# Side-chain swaps in a minibinder against NusG

A phenylalanine projecting from a helix was the landmark of this site on NusG, a transcription termination/antitermination protein from Rhodobacterales. Hydrophobic residues from nearby strands and loops lay beside it, with charged side chains toward the edges.

Target sequence: MLNWYLVQLKPNGHRLAKANLERQGFKTFLPLQNVTKRSAHKFVDRNVPLFPGYMFVELDTSQNAWRKVNSTLGVARIVSLGGTPTPVPSAIVNEFISRCDDGGVLRPIQGLEVGQDVQVLRGPFADFVAKVEEISPDQRVWILIDLLGQSSRISVAEDAIALAS

Starting minibinder, 87 residues: MKKKEEEEEEEEEDIKTIEKILRFMAPLVLRALKELGNPEDAAKLEKLLKKAKKNPSARSVKLFMRLFERFLRKLRKKQKKKKKKKK

Structure prediction before any mutation:
Amino acid sequence: MLNWYLVQLKPNGHRLAKANLERQGFKTFLPLQNVTKRSAHKFVDRNVPLFPGYMFVELDTSQNAWRKVNSTLGVARIVSLGGTPTPVPSAIVNEFISRCDDGGVLRPIQGLEVGQDVQVLRGPFADFVAKVEEISPDQRVWILIDLLGQSSRISVAEDAIALAS
Amino acid sequence: MKKKEEEEEEEEEDIKTIEKILRFMAPLVLRALKELGNPEDAAKLEKLLKKAKKNPSARSVKLFMRLFERFLRKLRKKQKKKKKKKK
Repeated sequence: MLNWYLVQLKPNGHRLAKANLERQGFKTFLPLQNVTKRSAHKFVDRNVPLFPGYMFVELDTSQNAWRKVNSTLGVARIVSLGGTPTPVPSAIVNEFISRCDDGGVLRPIQGLEVGQDVQVLRGPFADFVAKVEEISPDQRVWILIDLLGQSSRISVAEDAIALAS
Repeated sequence: MKKKEEEEEEEEEDIKTIEKILRFMAPLVLRALKELGNPEDAAKLEKLLKKAKKNPSARSVKLFMRLFERFLRKLRKKQKKKKKKKK
């Protein structure tokens, strides 16, 4: 019976682990995040692990498959709550995969992006225009608001802001 | 002796990581549940997120995973019905 599992990786082992697990015939999912950095006179894109130190592997819970995964170069161990490998329901993993491109890179949230100007709709900063700094998965957005010539980083609910025209 | 303490520390890190993964995915599911008119399910998911963040445990994240899976199945079922109506 095949199930998805989470594995802990050795330091900087995500590429090695993914290659070696797939070479052995295991299906893997390593979610990545694109990070764009301006360097001198061009943009440099990088794909970095979204959850550093962890990735997903589909495997049978047989002792043979378990041992193969645990002995794979780049893999530290299968995540085991209460002493046994803990399956992650395939519906959860497949939904996550659907939010990524073919290379496992997470697609941006539609319509809201880092660097955009937003208007705060309520709270002590209502009507302020702020810049999106970070978009959190828990429906929170970190914004930079200019107050008296200084930028302050605050967290607001996603429904408390709107894109500014 | 120290092996037991190391296993407990590893499990705590794993529980926190699983909670982070589920919390990362939760906004997408919450938005979809609210859009499809399932406010009771959205409220249950929000309650579980708060509980798991406050006191993460093996039991709470496993319960969270089961309920999260149930919500995803409901959303996929409703999406299939929409595709059939559009045809």

All structures and binding changes here came from a computer's assessment of predicted interfaces, with nothing measured.

The binder met the target with helices 1 and 3. Each mutant was built on, and compared with, the best design up to that point, called the current lead. Swapped residues always belong to the binder.

## Glu13Lys + Leu30Met + Ala58Gly

In helix 1, Glu13 grazed target Gln8 and Tyr54, while Leu30 had no lasting contact. Ala58, in helix 3, rested on target Leu81. The mutant underperformed the starting design in silico. Lys13 only brushed Tyr54, Met30 made no stable contact, and Gly58 nearly lost Leu81. Glycine removes a methyl group and tends to destabilize helices, a plausible cost, although that swap was not tested alone.

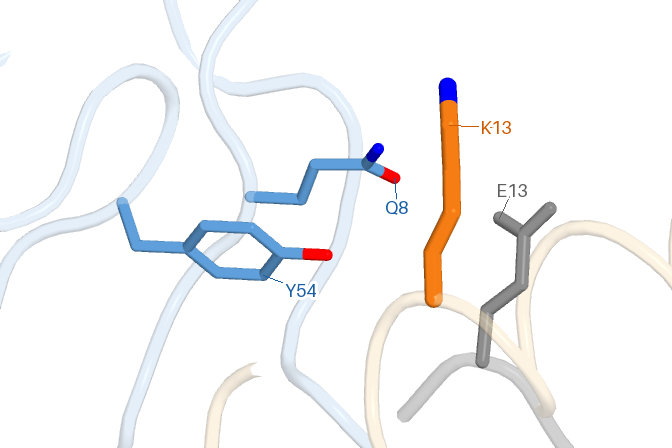
Glu13Lys near target Gln8 and Tyr54, with the old side chain gray, the new one orange and target residues blue. Dashes in these pictures mark polar contacts in a single prediction; the discussion ignores those that don't recur across predictions.

## Ile21Arg + Leu22Val + Met25Gln

These swaps fell in the middle of helix 1. Ile21 nestled against target Leu6, Phe51, Phe56 and Phe96, Leu22 skimmed Ile92, and Met25 lay on Glu95 and Phe96. Predicted affinity decreased sharply, and the binder could not be placed reliably. Putting charged and polar groups against a hydrophobic patch probably cost water contacts that the target could not replace, though the blame could not be divided.

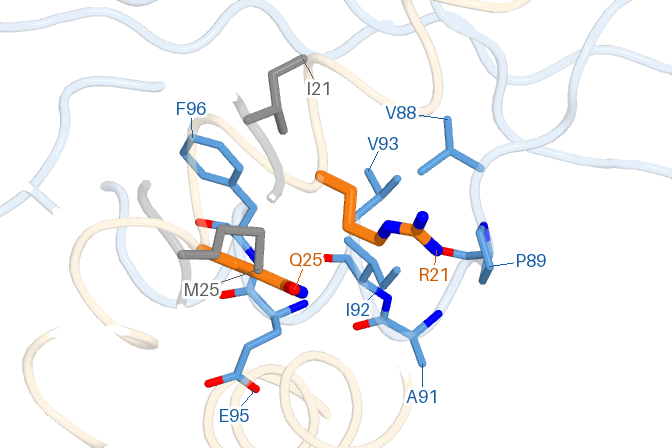
Ile21Arg and Met25Gln laid onto the earlier pose, with target residues including Ile92, Glu95 and Phe96.

## Ile18Glu

Ile18, in helix 1, leaned on the target's loop residue Leu81. Glutamate there caused a large decrease in predicted affinity, again leaving no trustworthy pose. The likely reason was that a carboxylate is expensive to bury, and a leucine offers it neither a hydrogen bond nor an opposite charge.

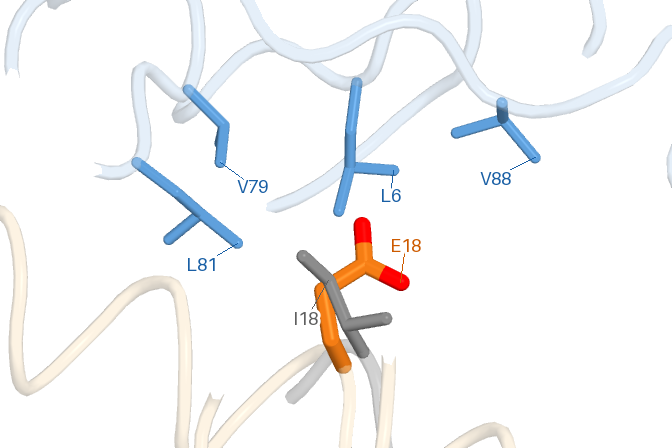
Ile18Glu laid onto the earlier pose, near target Leu6, Val79, Leu81 and Val88.

## Met25Leu

Met25 sat against Glu95 and Phe96 on the target's helix. The leucine mutant outperformed the starting design in silico and became the current lead. Leu25 kept those contacts and added target Ile92, while binder Glu13 gained a hydrogen bond to target Gln8. Leucine is branched and less flexible than methionine, so it may have fitted this surface more snugly while giving up less freedom of movement.

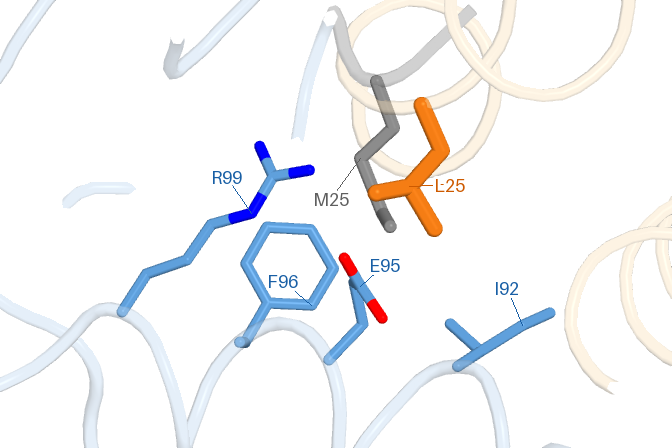
Met25Leu with target Ile92, Glu95, Phe96 and Arg99, the old binder laid onto the new pose.

## Leu72Pro

From helix 3, Leu72 covered target Ala91, Ile92 and Glu95. With proline, predicted affinity decreased steeply. Pro72 held no stable contact, and the binder moved. Its Phe24 picked up target Asp159, but its Glu13, Ala58 and Met65 lost target Gln8, Leu81 and Val88, respectively. Proline lacks the backbone NH that a helix needs, so it probably distorted helix 3 as well as removing a hydrophobic contact.

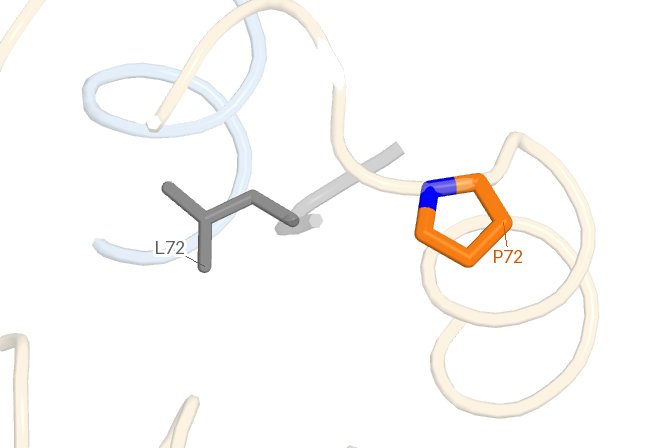
Leu72Pro, with the old binder laid onto the new pose and no target residue near enough to draw.

## Glu35Arg

Glu35, in helix 1, had no consistent partner on the target. Reversing its charge left predicted affinity essentially unchanged. Arg35 found no partner either, suggesting that this position lay outside the working interface. The swap was not kept.

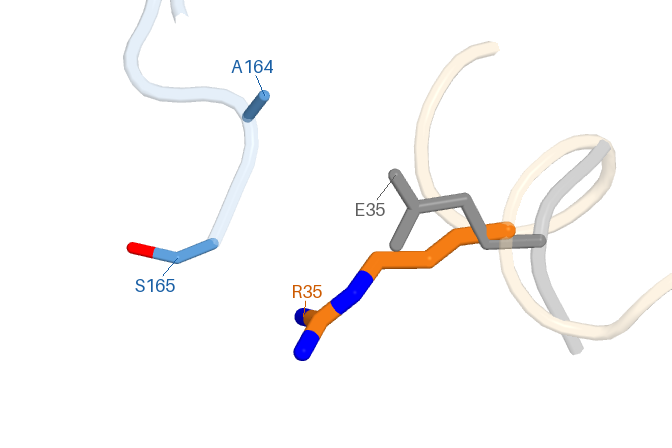
Glu35Arg with target Ala164 and Ser165, the old binder laid onto the new pose.

## Glu10Arg

Early in helix 1, Glu10 lay against the target's strand residue Arg77 and formed a salt bridge with it. The mutant performed on a par with the current lead in silico and was not adopted. Arg10 still touched Arg77, now bringing like charges together. The salt bridge was apparently worth little, perhaps because water screens charges at the edge of an interface.

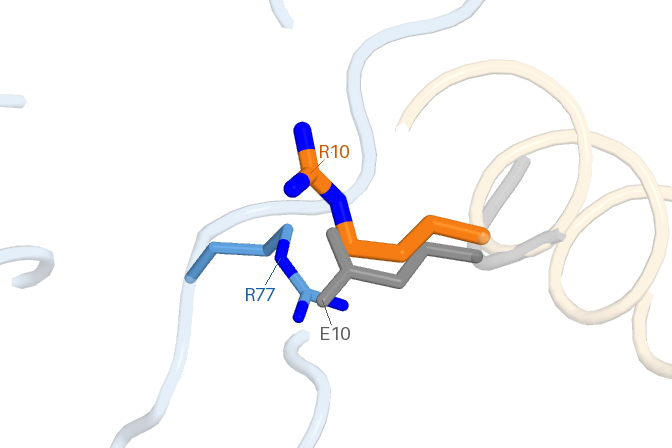
Glu10Arg beside target Arg77.

## Ala32Asp + Glu69Ala + Lys86Ala

Neither Ala32 in helix 1 nor Lys86 in helix 3 engaged the target, while Glu69 in helix 3 rested on target Pro89. Predicted affinity increased, and this mutant became the current lead, carrying Leu25 with it.

Asp32 formed a salt bridge with target Arg99, Ala69 touched Ile92 as well as Pro89, and Ala86 remained free. The pose shifted, bringing binder Val29 onto target Glu95 and binder Arg31 onto target Ile109, but also binder Arg76 near the like charge of target Arg99. The new charge pair and the removal of a carboxylate from a nonpolar surface were both plausible benefits, though neither was isolated.

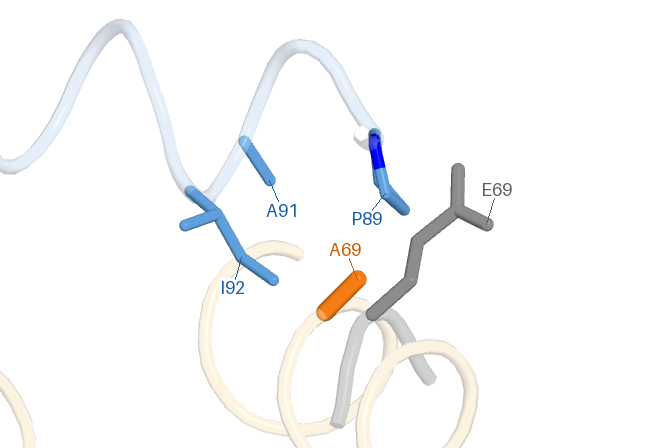
Glu69Ala with target Pro89, Ala91 and Ile92.

## Leu25Val + Leu28Met + Phe68Tyr

Leu25 contacted target Ile92, Glu95 and Phe96, Leu28 lay along Arg99, and Phe68 in helix 3 met Ile92. In silico, this combination underperformed the current lead. Val25 kept the same partners, Met28 moved to Glu95, and Tyr68 added Pro89.

The binder repositioned, gaining contact with target Tyr54 and Leu81 through its Asp14 and Val61. However, its Val29 and Arg31 lost their partners, and its Asp32 lost the salt bridge to target Arg99. Those losses may have outweighed the gains.

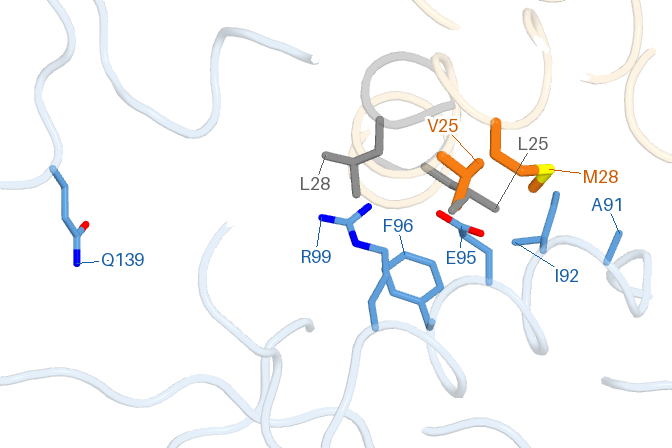
Leu25Val and Leu28Met with target residues including Ile92, Glu95, Phe96 and Arg99.

## Glu11Leu + Leu25Ala + Arg31Asn

In helix 1, Glu11 touched target Leu81 and hydrogen-bonded to the Gly82 backbone. Leu25 spanned target Ile92, Glu95 and Phe96, and Arg31 lay on Ile109. A large decrease in predicted affinity followed.

Leu11 kept Leu81 without the hydrogen bond, Ala25 reached only Phe96, and Asn31 switched to a hydrogen bond with target Gln119. Binder Lys62 gained a hydrogen bond to the Leu81 backbone, while binder Met65 lost target Ile92. Thinner hydrophobic cover around Ile92 was a likely contributor, suggesting that new polar contacts could not replace central packing.

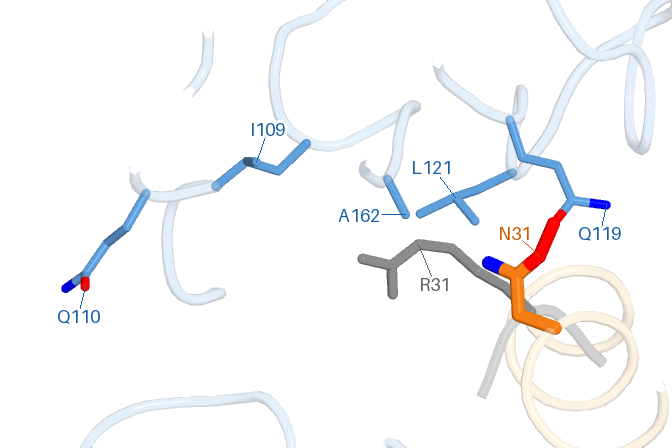
Arg31Asn with target residues including Ile109, Gln110 and Gln119.

## Glu13Gly

In the current lead, Glu13 hydrogen-bonded to the target's strand residue Gln8. Removing the side chain made no appreciable difference to predicted affinity, and the lead stood. Gly13 merely skimmed target Tyr54, so the hydrogen bond seemed dispensable.

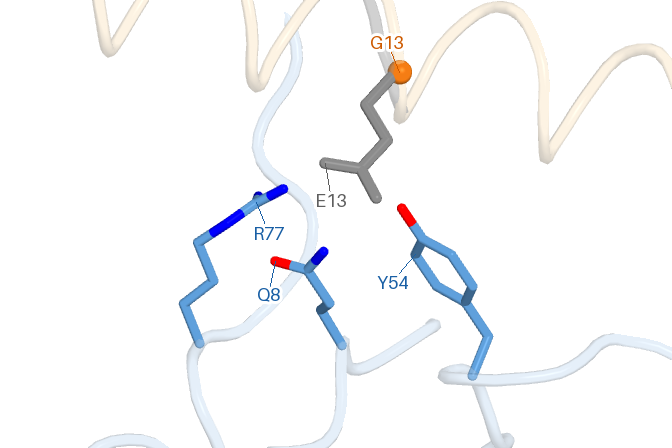
Glu13Gly near target Gln8, Tyr54 and Arg77.

## Glu13Arg

Here the same glutamate, partner to target Gln8, became a long, positive residue. The mutant roughly matched the current lead in silico and was not kept. Arg13 only grazed target Gln8 and Tyr54. Together with the glycine result, this suggested that neither size nor charge mattered much here.

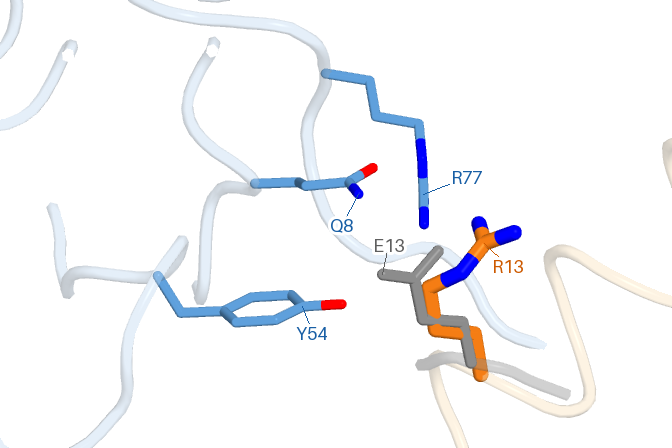
Glu13Arg near target Gln8, Tyr54 and Arg77.

## Ile18Met

Ile18, resting on target Leu81, was exchanged for an unbranched side chain. Predicted affinity held about level, so isoleucine stayed. Met18 reached target Leu6 and Val88 instead, binder Leu22 settled on target Ile92, and binder Lys62 hydrogen-bonded to the Leu81 backbone. Set beside the glutamate result, this implied that nonpolar character mattered more than exact shape.

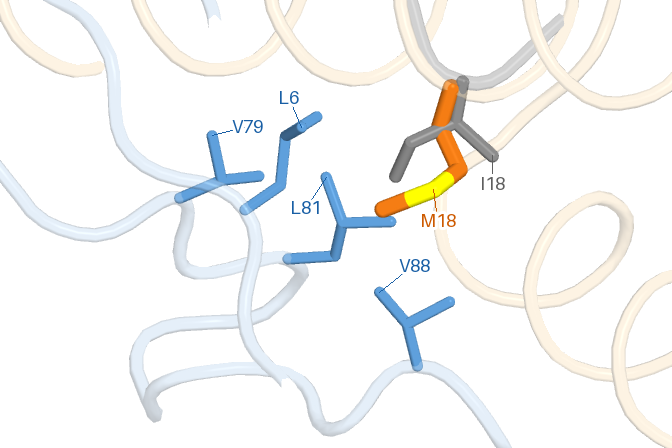
Ile18Met among target Leu6, Val79, Leu81 and Val88.

## Asp14Ser + Val29Ala + Arg76Gln

Asp14, in helix 1, hydrogen-bonded to target Tyr54, formed a salt bridge with Arg77 and touched Val79. Val29 rested on target Glu95, with which Arg76 in helix 3 formed a salt bridge while lying near Arg99. Predicted affinity decreased.

Ser14 only brushed target Val79, Ser80 and Leu81, and Ala29 scarcely reached Arg99. Gln76 hydrogen-bonded to Glu95 and the Ala91 backbone, while binder Asp32 came near the like charge of Glu95. Losing the aspartate's polar network may have hurt, but so may the changes around Glu95.

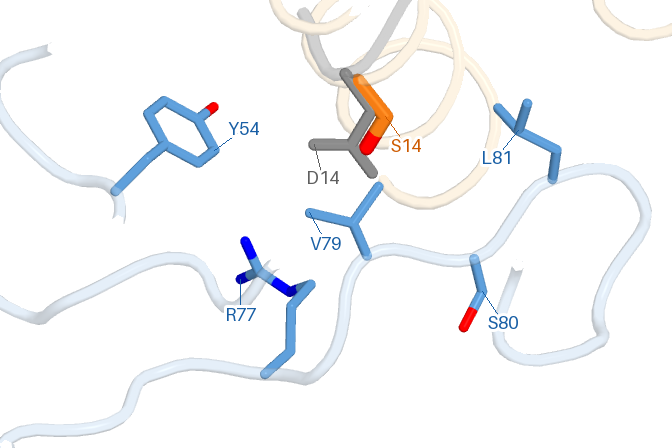
Asp14Ser with target residues including Tyr54, Arg77 and Val79.

## Glu13Leu + Phe24Leu + Met65Ile

Glu13 was bonded to target Gln8. Phe24 in helix 1 fitted against target Leu50, Phe51, Phe96 and Leu106, and Met65 in helix 3 stretched over Val88, Pro89 and Ile92. The current lead outperformed this mutant in silico.

Leu13 made only glancing contacts, Leu24 lost Leu106 and Ile65 lost Val88, although binder Lys62 gained a hydrogen bond to the target's Leu81 backbone. Because position 13 had tolerated very different residues, the shorter reach at 24 or 65 was the likelier cause.

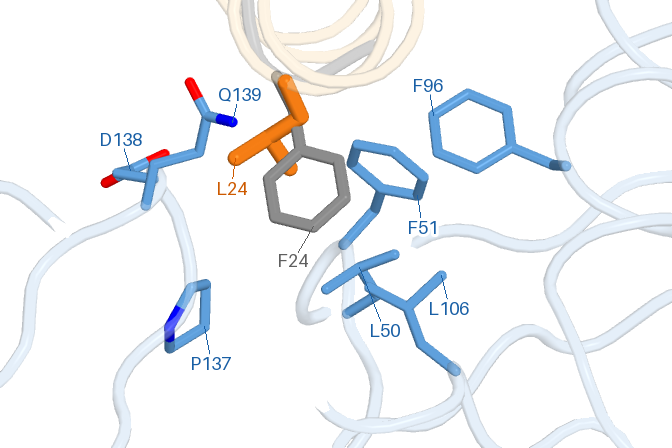
Phe24Leu with target residues including Leu50, Phe51, Phe96 and Leu106.

## Glu11His + Val29Gln + Phe68Tyr

Glu11 engaged target Leu81 and the Gly82 backbone, Val29 touched Glu95, and Phe68 touched Ile92. This mutant underperformed by a wide margin in silico.

Each new residue kept its predecessor's contacts, so these did not explain the result. Elsewhere, the binder gained contacts with target Val79 and Leu81, but its Glu13 lost target Gln8 and its Ile21 lost target Phe56 and Phe96. Loosening that aromatic cluster may have been the main cost.

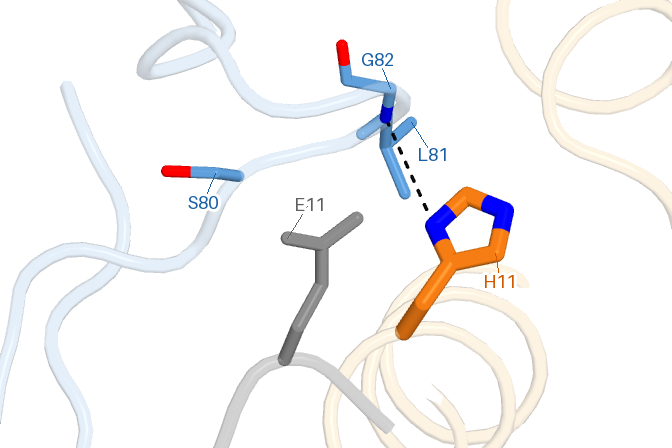
Glu11His beside target Ser80, Leu81 and Gly82.

## Arg31Phe

Arg31 lay against the target's loop residue Ile109. With phenylalanine, predicted affinity barely moved, and the swap was dropped. Phe31 kept Ile109 and added target Leu163, but extra hydrophobic contact this far from the centre apparently brought no net benefit.

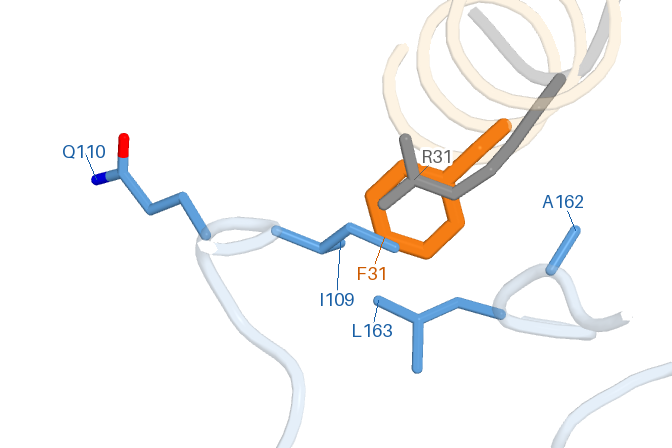
Arg31Phe with target Ile109, Gln110, Ala162 and Leu163.

## Ala58Ile + Ala69Val + Leu72Val

Along helix 3, Ala58 now only grazed target Leu81, Ala69 met Pro89 and Ile92, and Leu72 covered Ala91, Ile92 and Glu95. The swaps together decreased predicted affinity.

Ile58 made fuller contact with Leu81 and Val69 kept its partners, but Val72 lost Ile92. Binder Leu22 replaced Leu25 against Ile92, Glu13 replaced Asp14 in bonding to target Tyr54, and binder Lys62 lost target Thr86. Valine's shorter reach may have mattered, as may the modest helix propensity of these β-branched residues.

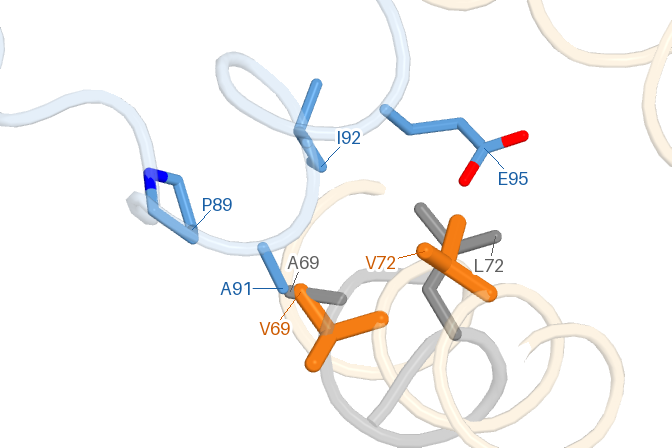
Ala69Val and Leu72Val with target Pro89, Ala91, Ile92 and Glu95.

## The final design

The best design overall carried Met25Leu + Ala32Asp + Glu69Ala + Lys86Ala. It far outperformed the starting design in silico, with a confidently predicted interface.

Final sequence: MKKKEEEEEEEEEDIKTIEKILRFLAPLVLRDLKELGNPEDAAKLEKLLKKAKKNPSARSVKLFMRLFARFLRKLRKKQKKKKKKAK

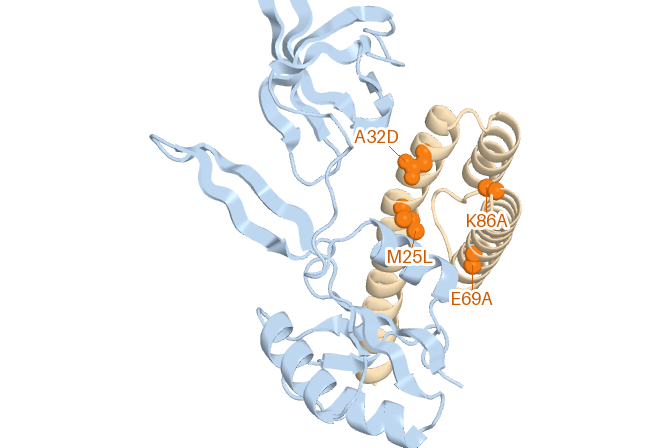
The final complex, with the target pale blue, the binder pale orange and side chains that differ from the start as orange spheres.

## What the target asked of a binder

The predictions favored a hydrophobic stripe on helix 1: isoleucine or methionine at 18 near target Leu81, Ile21 and Phe24 against the cluster around target Phe51 and Phe96, and leucine at 25 reaching target Ile92. From helix 3, Met65, Phe68, a small Ala69 and Leu72 completed the cover around target Pro89 and Ile92.

At the margins, the favored design paired binder Asp14 with target Tyr54 and Arg77, binder Asp32 with target Arg99, and binder Arg76 with target Glu95. These preferences, like those at 21, 24, 65, 68 and 69, rested on combined swaps and were less certain. Binder positions 10, 13, 31 and 35 accepted the single swaps tried with little predicted effect.

The predictions argued against burying charge in the hydrophobic stripe, placing proline in helix 3, and shortening the side chains that reached the target's nonpolar patch.